The target is a DUF2787 domain-containing protein from Gammaproteobacteria.

Target sequence: MSLRLCRRSFNFRDPKYTADDGGYHPVEIRLEKDGEYWRFCYITDFCYVGSGYCAELAKDLDFDFDAGVFQNLFGTYPIEQGIEMYQIWEQNFVYYVMIAKVFDISFSVEE

Starting minibinder: MSDDDDDDDSYAAFFERIRRRAFDFVEYAEEVAEEKGLSLEEAMAAALLELLEQGSRGRPGGDPEEFKEAIRERLR

Predicted complex (target, then binder):
């Protein structure tokens, strides 16, 4: 039996998103295979912080299912405290991906 | 009346439903992409979003054929 964790990461990127002009936040979602099932590891939404040449992407929202935490720019909390934020985020994200089609979508597989 | 509340069982269960709903969706997304001659990236994203929404909304365990139809519908 090969002990090989199959991991898959999805990246959603708005090619027009910049610190100066705004746009849709990039999102990364990671899963790993556990037996015959895939489990979500985390969902991370990023935003630019800073301005101009000094702007850089930072985690804006992070739902870490493995650690059981929700993180934003203000702190880290038990993940249960993020339910309302997650529901709002999910509704918007689904619309952006499937209806507005604002993202370039890519994924990778690691063994 | 506001009220799309999910009056579900407990907050502790909410994210666990999402975490554990990711059955082997890759094969189904590949099948739909091939069948419709569509981008694998879009089909995989549609499958991923269906898993997330099934988990967050607390829907019962999926029937593979219903799952593939849901992917087709998102890609319509």
């Amino acid at each position: 039996m090969s002990l090989r964790l199959c991991r898959r990461s999805f990246n959603f990127r708005d090619p027009k998103y910049t610190a100066d002009d705004g746009g849709y936040h990039p999102v990364e979602i990671r899963l790993e295979k556990d037996g015959e099932y895939w489990r979500f590891c985390y969902i991370t939404d990023f935003c630019y912080v800073g301005s101009g040449y000094c702007a850089e992407l930072a985690k804006d929202l992070d739902f870490d299912f493995d650690a059981g935490v929700f993180q934003n720019l203000f702190g880290t909390y038990p993940i249960e405290q993020g339910i309302e934020m997650y529901q709002i985020w999910e509704q918007n994200f689904v619309y952006y991906v499937m209806i507005a089609k604002v993202f370039d979508i890519s994924f990778s597989v690691e063994e | 009346m506001s009220d799309d509340d999910d009056d579900d069982d407990s907050y502790a269960a909410f994210f666990e439903r999402i975490r554990r709903r990711a059955f082997d969706f890759v094969e189904y997304a590949e099948e739909v992409a091939e069948e419709k001659g569509l981008s694998l990236e879009e089909a995989m994203a549609a499958a991923l979003l269906e898993l997330l929404e099934q988990g967050s909304r607390g829907r019962p365990g999926g029937d593979p054929e219903e799952f593939k139809e849901a992917i087709r519908e998102r890609l319509r």

All structures and binding effects described here are computational predictions rather than laboratory measurements.

## D24I+L51M

The binder's loop residue Asp24 grazes target Lys33, Glu36 and Trp38, while Leu51, in its third helix, rests on target Phe40. The predicted effect of D24I+L51M on binding is negative. Met51 keeps the Phe40 contact, but Ile24 no longer reaches Lys33. Removing a negative charge near that lysine may hurt, though the two mutations cannot be separated.

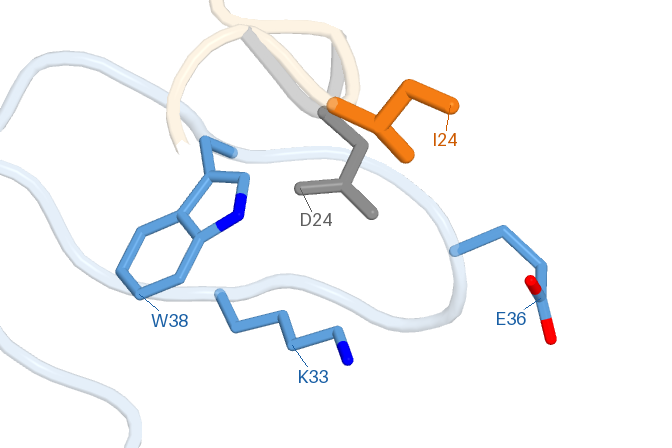
D24I beside target Lys33, Glu36 and Trp38, with the old side chain gray, the new one orange and target residues blue. Only one of the repeated predictions is pictured each time, with dashes for its possible hydrogen bonds; the text follows the consensus of the predictions, so the two can differ.

## R20N+R21Q

Neither of these binder loop arginines holds a steady contact with the target. The R20N+R21Q variant is predicted to bind more tightly than the starting design and becomes the running best.

Gln21 lies against target Phe40 and takes over from binder Ala22 in forming a backbone hydrogen bond with target Trp38. Asn20 brushes target Trp38 and Arg39, and binder Asp24 gains a salt bridge to target Lys33. Together, the shorter, neutral side chains probably help the loop settle against the target's strand.

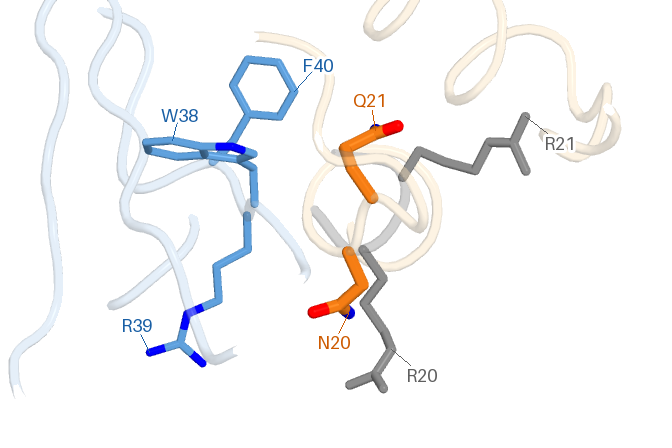
R20N+R21Q with target Trp38, Arg39 and Phe40.

## L48R+E53W

In the binder's third helix, Leu48 sits among target Phe10, Phe12, Ile29, Leu31 and Phe40, while Glu53 touches target Val94 near the like-charged Glu90. With L48R+E53W, the complex is expected to form far less readily. No reliable bound arrangement emerges. Putting a charge into Leu48's oily surroundings is a plausible cause, though the bulky tryptophan may contribute.

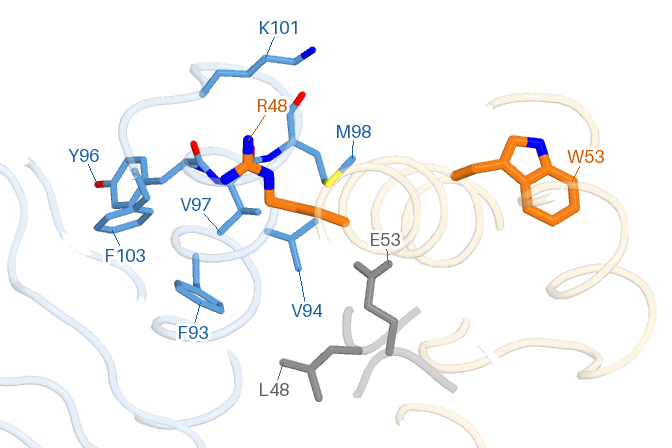
L48R+E53W laid onto the earlier design's pose, with target residues including Phe93, Val94, Val97 and Met98.

## Q21R+E53Q

Binder Gln21 bonds to the backbone of target Trp38 and touches Phe40, while binder Glu53 lies by target Val94 and Glu90. The computed effect of Q21R+E53Q on binding is negative. Gln53 replaces a likely repulsion with a hydrogen bond to Glu90, but Arg21 loses both the backbone bond and the Phe40 contact. The loss in the loop may outweigh any gain in the helix.

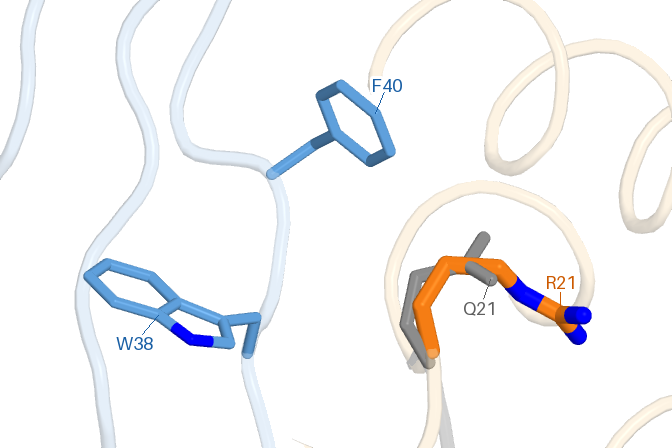
Q21R with target Trp38 and Phe40.

## E41Y

Glu41, early in the binder's third helix, lies against target Ile105 and Phe107. The E41Y variant is predicted to bind less tightly than the running best. Tyr41 keeps Phe107 but touches target Ser106 in place of Ile105, suggesting that the large ring fits this strand less well than the flexible glutamate.

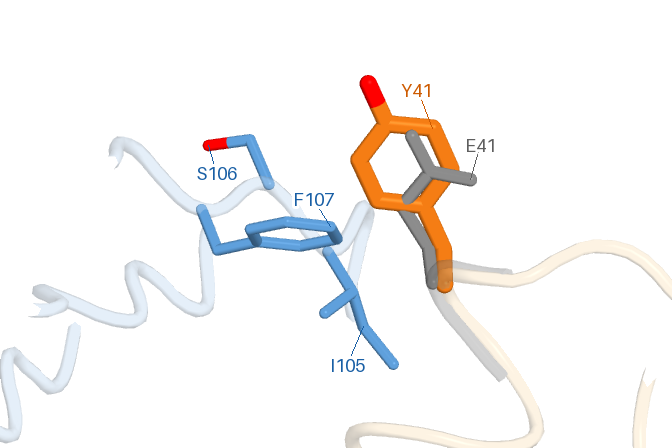
E41Y with target Ile105, Ser106 and Phe107.

## F14I+F15L

In the binder's first helix, Phe14 touches target Ile83, Tyr86 and Gln87, and Phe15 nestles among target Phe63, Phe65, Ile79, Gly82, Ile83 and Tyr86. If the binder undergoes F14I+F15L, the complex is expected to form much less readily.

Ile14 keeps only Ile83, and Leu15 loses Phe63, Gly82 and Tyr86 while picking up target Glu80. Both replacements are hydrophobic, so the likely problem is the missing reach and flat shape of one or both rings.

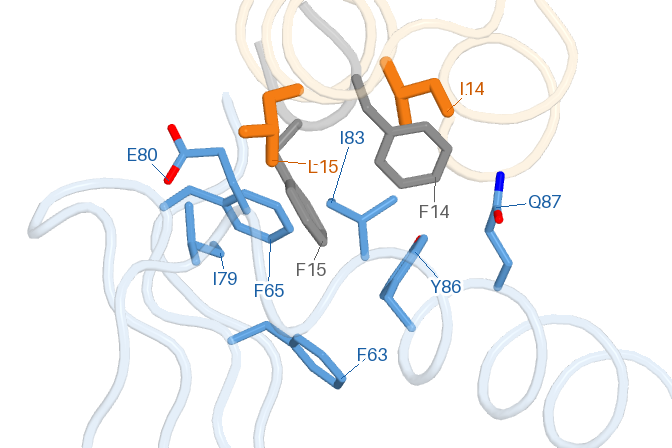
F14I+F15L with target residues including Phe63, Phe65, Ile83, Tyr86 and Gln87.

## Q21R

This mutation changes only binder Gln21, the partner of target Trp38 and Phe40. The predicted effect of Q21R on binding is negative. Arg21 merely skims Trp38, again without the backbone bond or the Phe40 contact, so glutamine is favored over arginine in its own right. Since the bond uses main-chain atoms, the side chain probably acts by influencing how the loop sits.

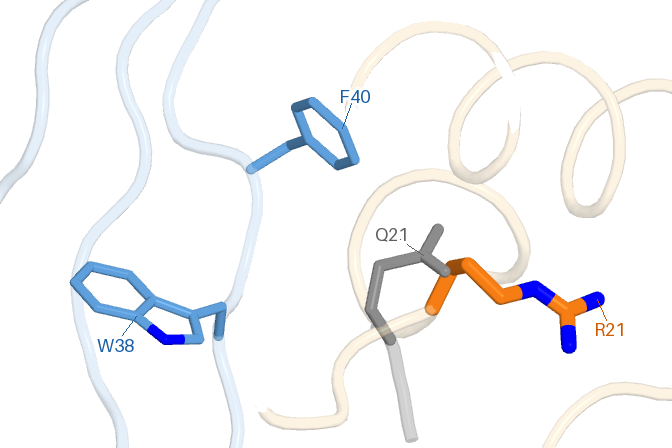
Q21R beside target Trp38 and Phe40.

## F15D

Binder Phe15 fills the pocket around target Phe63, Phe65 and Tyr86. The F15D variant is modelled as binding far less tightly than the running best. Asp15 finds no stable partner, and binder Arg19 loses a backbone hydrogen bond to target Phe40. A short, charged side chain is costly to bury, and leaving this pocket empty seems to loosen neighboring contacts too.

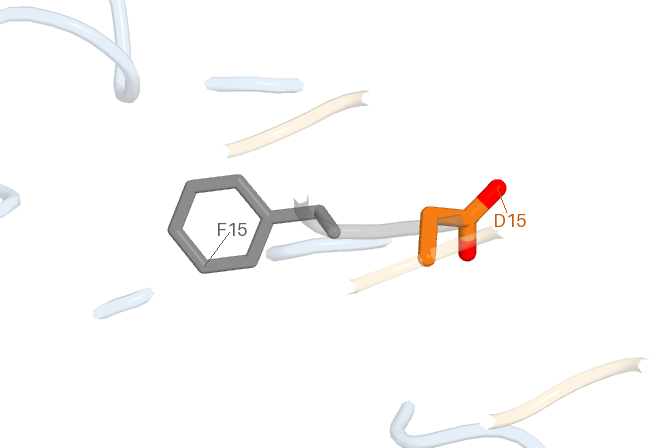
F15D, with the old binder laid onto the new pose.

## L48I

Binder Leu48 occupies the hydrophobic face of the target's strands. With L48I, the complex is expected to form about as readily, and the running best keeps its leucine. Ile48 holds target Phe10, Leu31 and Phe40 but loses Phe12 and Ile29, while binder Leu52 picks up target Ile43. This patch apparently accepts a different shape of similar size and greasiness.

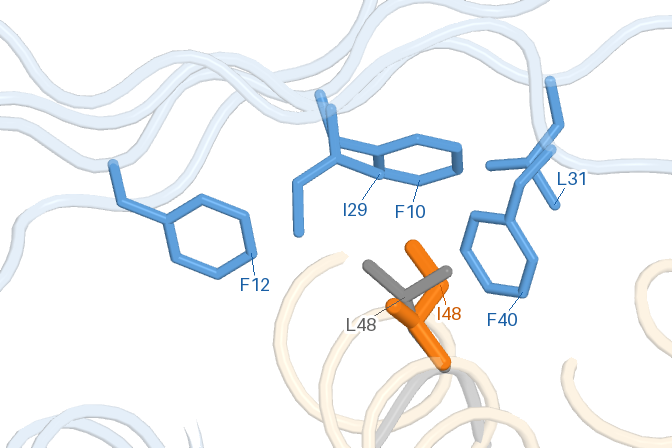
L48I with target Phe10, Phe12, Ile29, Leu31 and Phe40.

## F23I

Phe23, in the binder's loop, makes only glancing contact with target Tyr37 and Trp38. The predicted effect of F23I on binding is positive, and it joins R20N+R21Q in the running best. Ile23 just brushes Trp38, and farther away binder Ala46 gains contact with target Met98. These contacts do not clearly explain the gain, though a branched side chain might steady the loop.

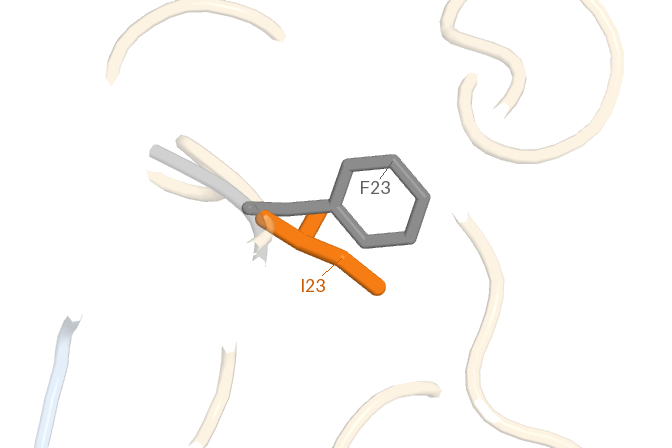
F23I in close-up.

## F15A+A22G

Binder Phe15 sits in its aromatic pocket, and binder Ala22 leans on target Tyr37. The F15A+A22G variant is predicted to bind much less tightly than the running best. Ala15 hardly reaches target Phe65 and Ile79, and Gly22 only grazes target Glu36 and Tyr37. The emptied pocket is a likely cause, although glycine may also make the loop floppier.

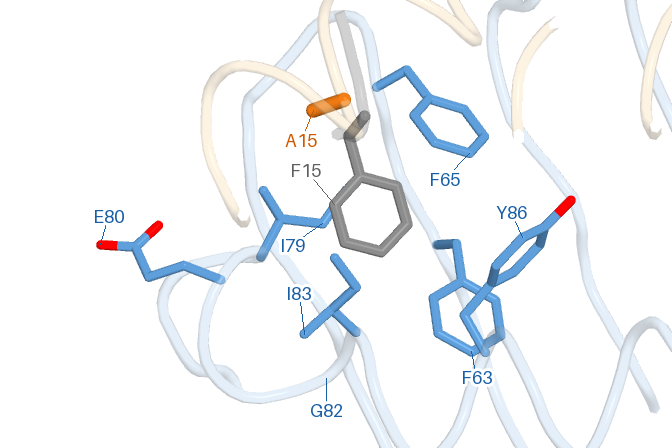
F15A with target residues including Phe63, Phe65, Ile79 and Tyr86.

## F15I

Here binder Phe15 changes alone, giving up the ring that reaches target Phe63 and Tyr86. If the binder undergoes F15I, the complex is expected to form far less readily. Ile15 retains target Phe65, Ile79 and Ile83 but misses Phe63, Glu80, Gly82 and Tyr86. Hydrophobicity alone appears insufficient: the pocket seems to need the length and flat face of the ring.

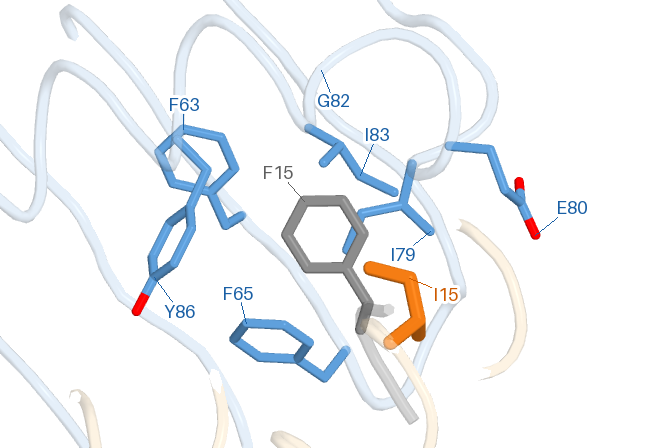
F15I with target residues including Phe63, Phe65, Ile83 and Tyr86.

## Q21V+I23F

In the binder's loop, Gln21 engages target Trp38 and Phe40, while Ile23 lightly touches Trp38. The computed effect of Q21V+I23F on binding is roughly neutral, so neither mutation is kept. Val21 preserves the backbone bond and rests against both target rings, while Phe23 stays peripheral. Valine may be offsetting the return to phenylalanine, but it is not tested alone.

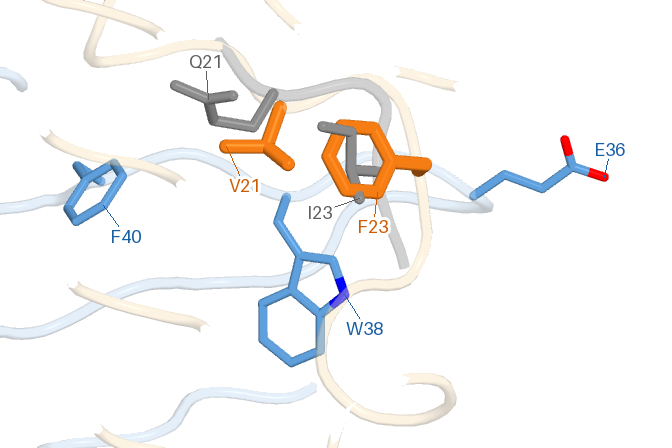
Q21V+I23F with target Glu36, Trp38 and Phe40.

## E53Q

Binder Glu53 touches target Val94, with its charge close to that of target Glu90. The E53Q variant is predicted to bind about as tightly as the running best, which stays unchanged. Gln53 hydrogen-bonds to Glu90, but binder Phe14 loses target Gln87 and binder Gln21 loses target Phe40. These changes may cancel, or the repulsion may be mild to begin with.

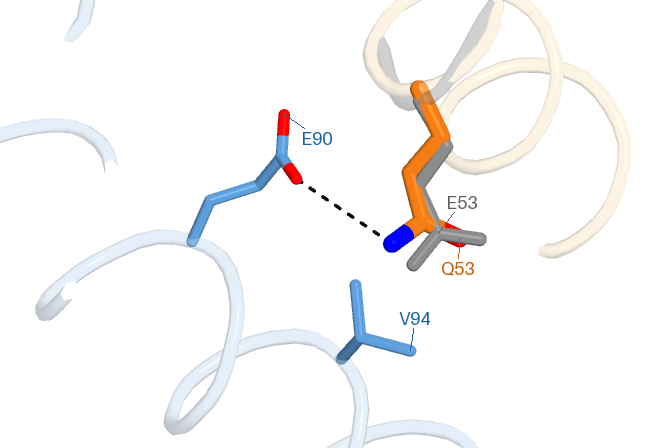
E53Q with target Glu90 and Val94.

## D24H+A46I

Binder Asp24 forms a salt bridge with target Lys33, and Ala46, in the binder's third helix, touches target Met98. With D24H+A46I, the complex is expected to form much less readily.

His24 lacks the salt bridge, and the loop also loses the hydrogen bonds from Asn20 to target Arg39 and from Gln21 to target Trp38. Ile46 still meets Met98. Losing the aspartate may unseat the loop, though isoleucine's extra bulk could also shift the binder.

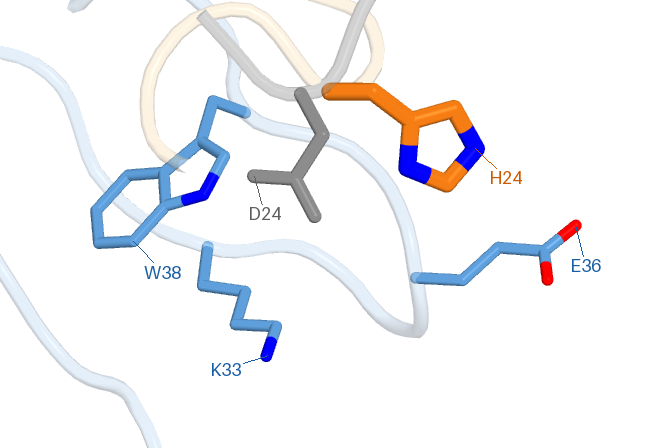
D24H with target Lys33, Glu36 and Trp38.

## L48K+L51A

Binder Leu48 and Leu51 both press on target Phe40, with Leu48 reaching across the wider hydrophobic patch. The predicted effect of L48K+L51A on binding is strongly negative. The binder cannot be placed with confidence, so its new contacts are unknown. As in L48R+E53W, a buried charge at position 48 is a likely culprit, but trimming Leu51 may add to the damage.

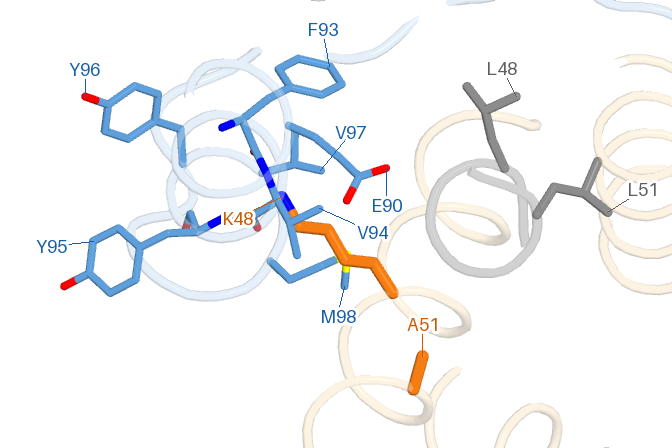
L48K+L51A laid onto the earlier design's pose, with target residues including Glu90, Phe93, Val94 and Met98.

## I23Q

Binder Ile23 has only a light contact with target Trp38. The I23Q variant is predicted to bind less tightly than the running best. Gln23 touches Trp38 just as lightly, while neighboring Ala22 loses target Tyr37 and binder Tyr11 gains target Glu80. Direct contacts do little to explain why isoleucine beats both glutamine and phenylalanine, so an effect on loop shape remains a guess.

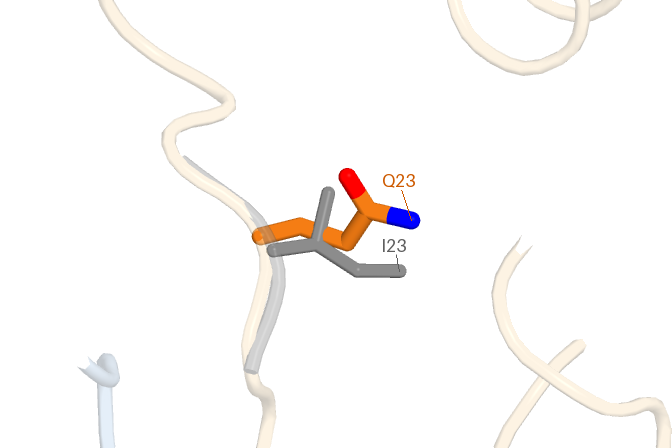
I23Q in close-up.

## What this target wants

The best design overall carries R20N+R21Q+F23I and is predicted to bind far better than the start.

Final sequence: MSDDDDDDDSYAAFFERIRNQAIDFVEYAEEVAEEKGLSLEEAMAAALLELLEQGSRGRPGGDPEEFKEAIRERLR

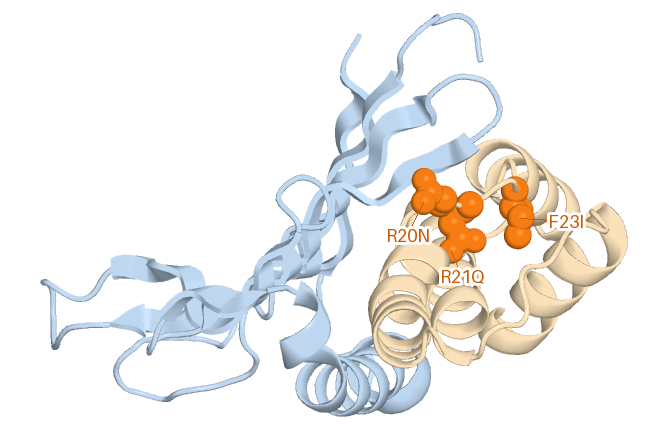
The whole final complex, with the target pale blue, the binder pale orange and side chains that differ from the start as orange spheres.

The predictions favor two hydrophobic anchors. In the binder's first helix, Phe15 fills the pocket around target Phe63, Phe65 and Tyr86, with Phe14 alongside. In its third helix, position 48 takes leucine or isoleucine against target Phe10, Leu31 and Phe40, while position 41 does better with glutamate than tyrosine.

Between the anchors, they favor a loop that follows the target's strand: Asn20 bonding to target Arg39, glutamine or perhaps valine at 21 pairing with the backbone of target Trp38, isoleucine at 23, and Asp24 facing target Lys33.

The binder changes they disfavor are smaller, nonaromatic side chains at 15 and arginine at 21. On the evidence of paired mutations only, they also argue against a positive charge at 48 and against giving up the aspartate at 24.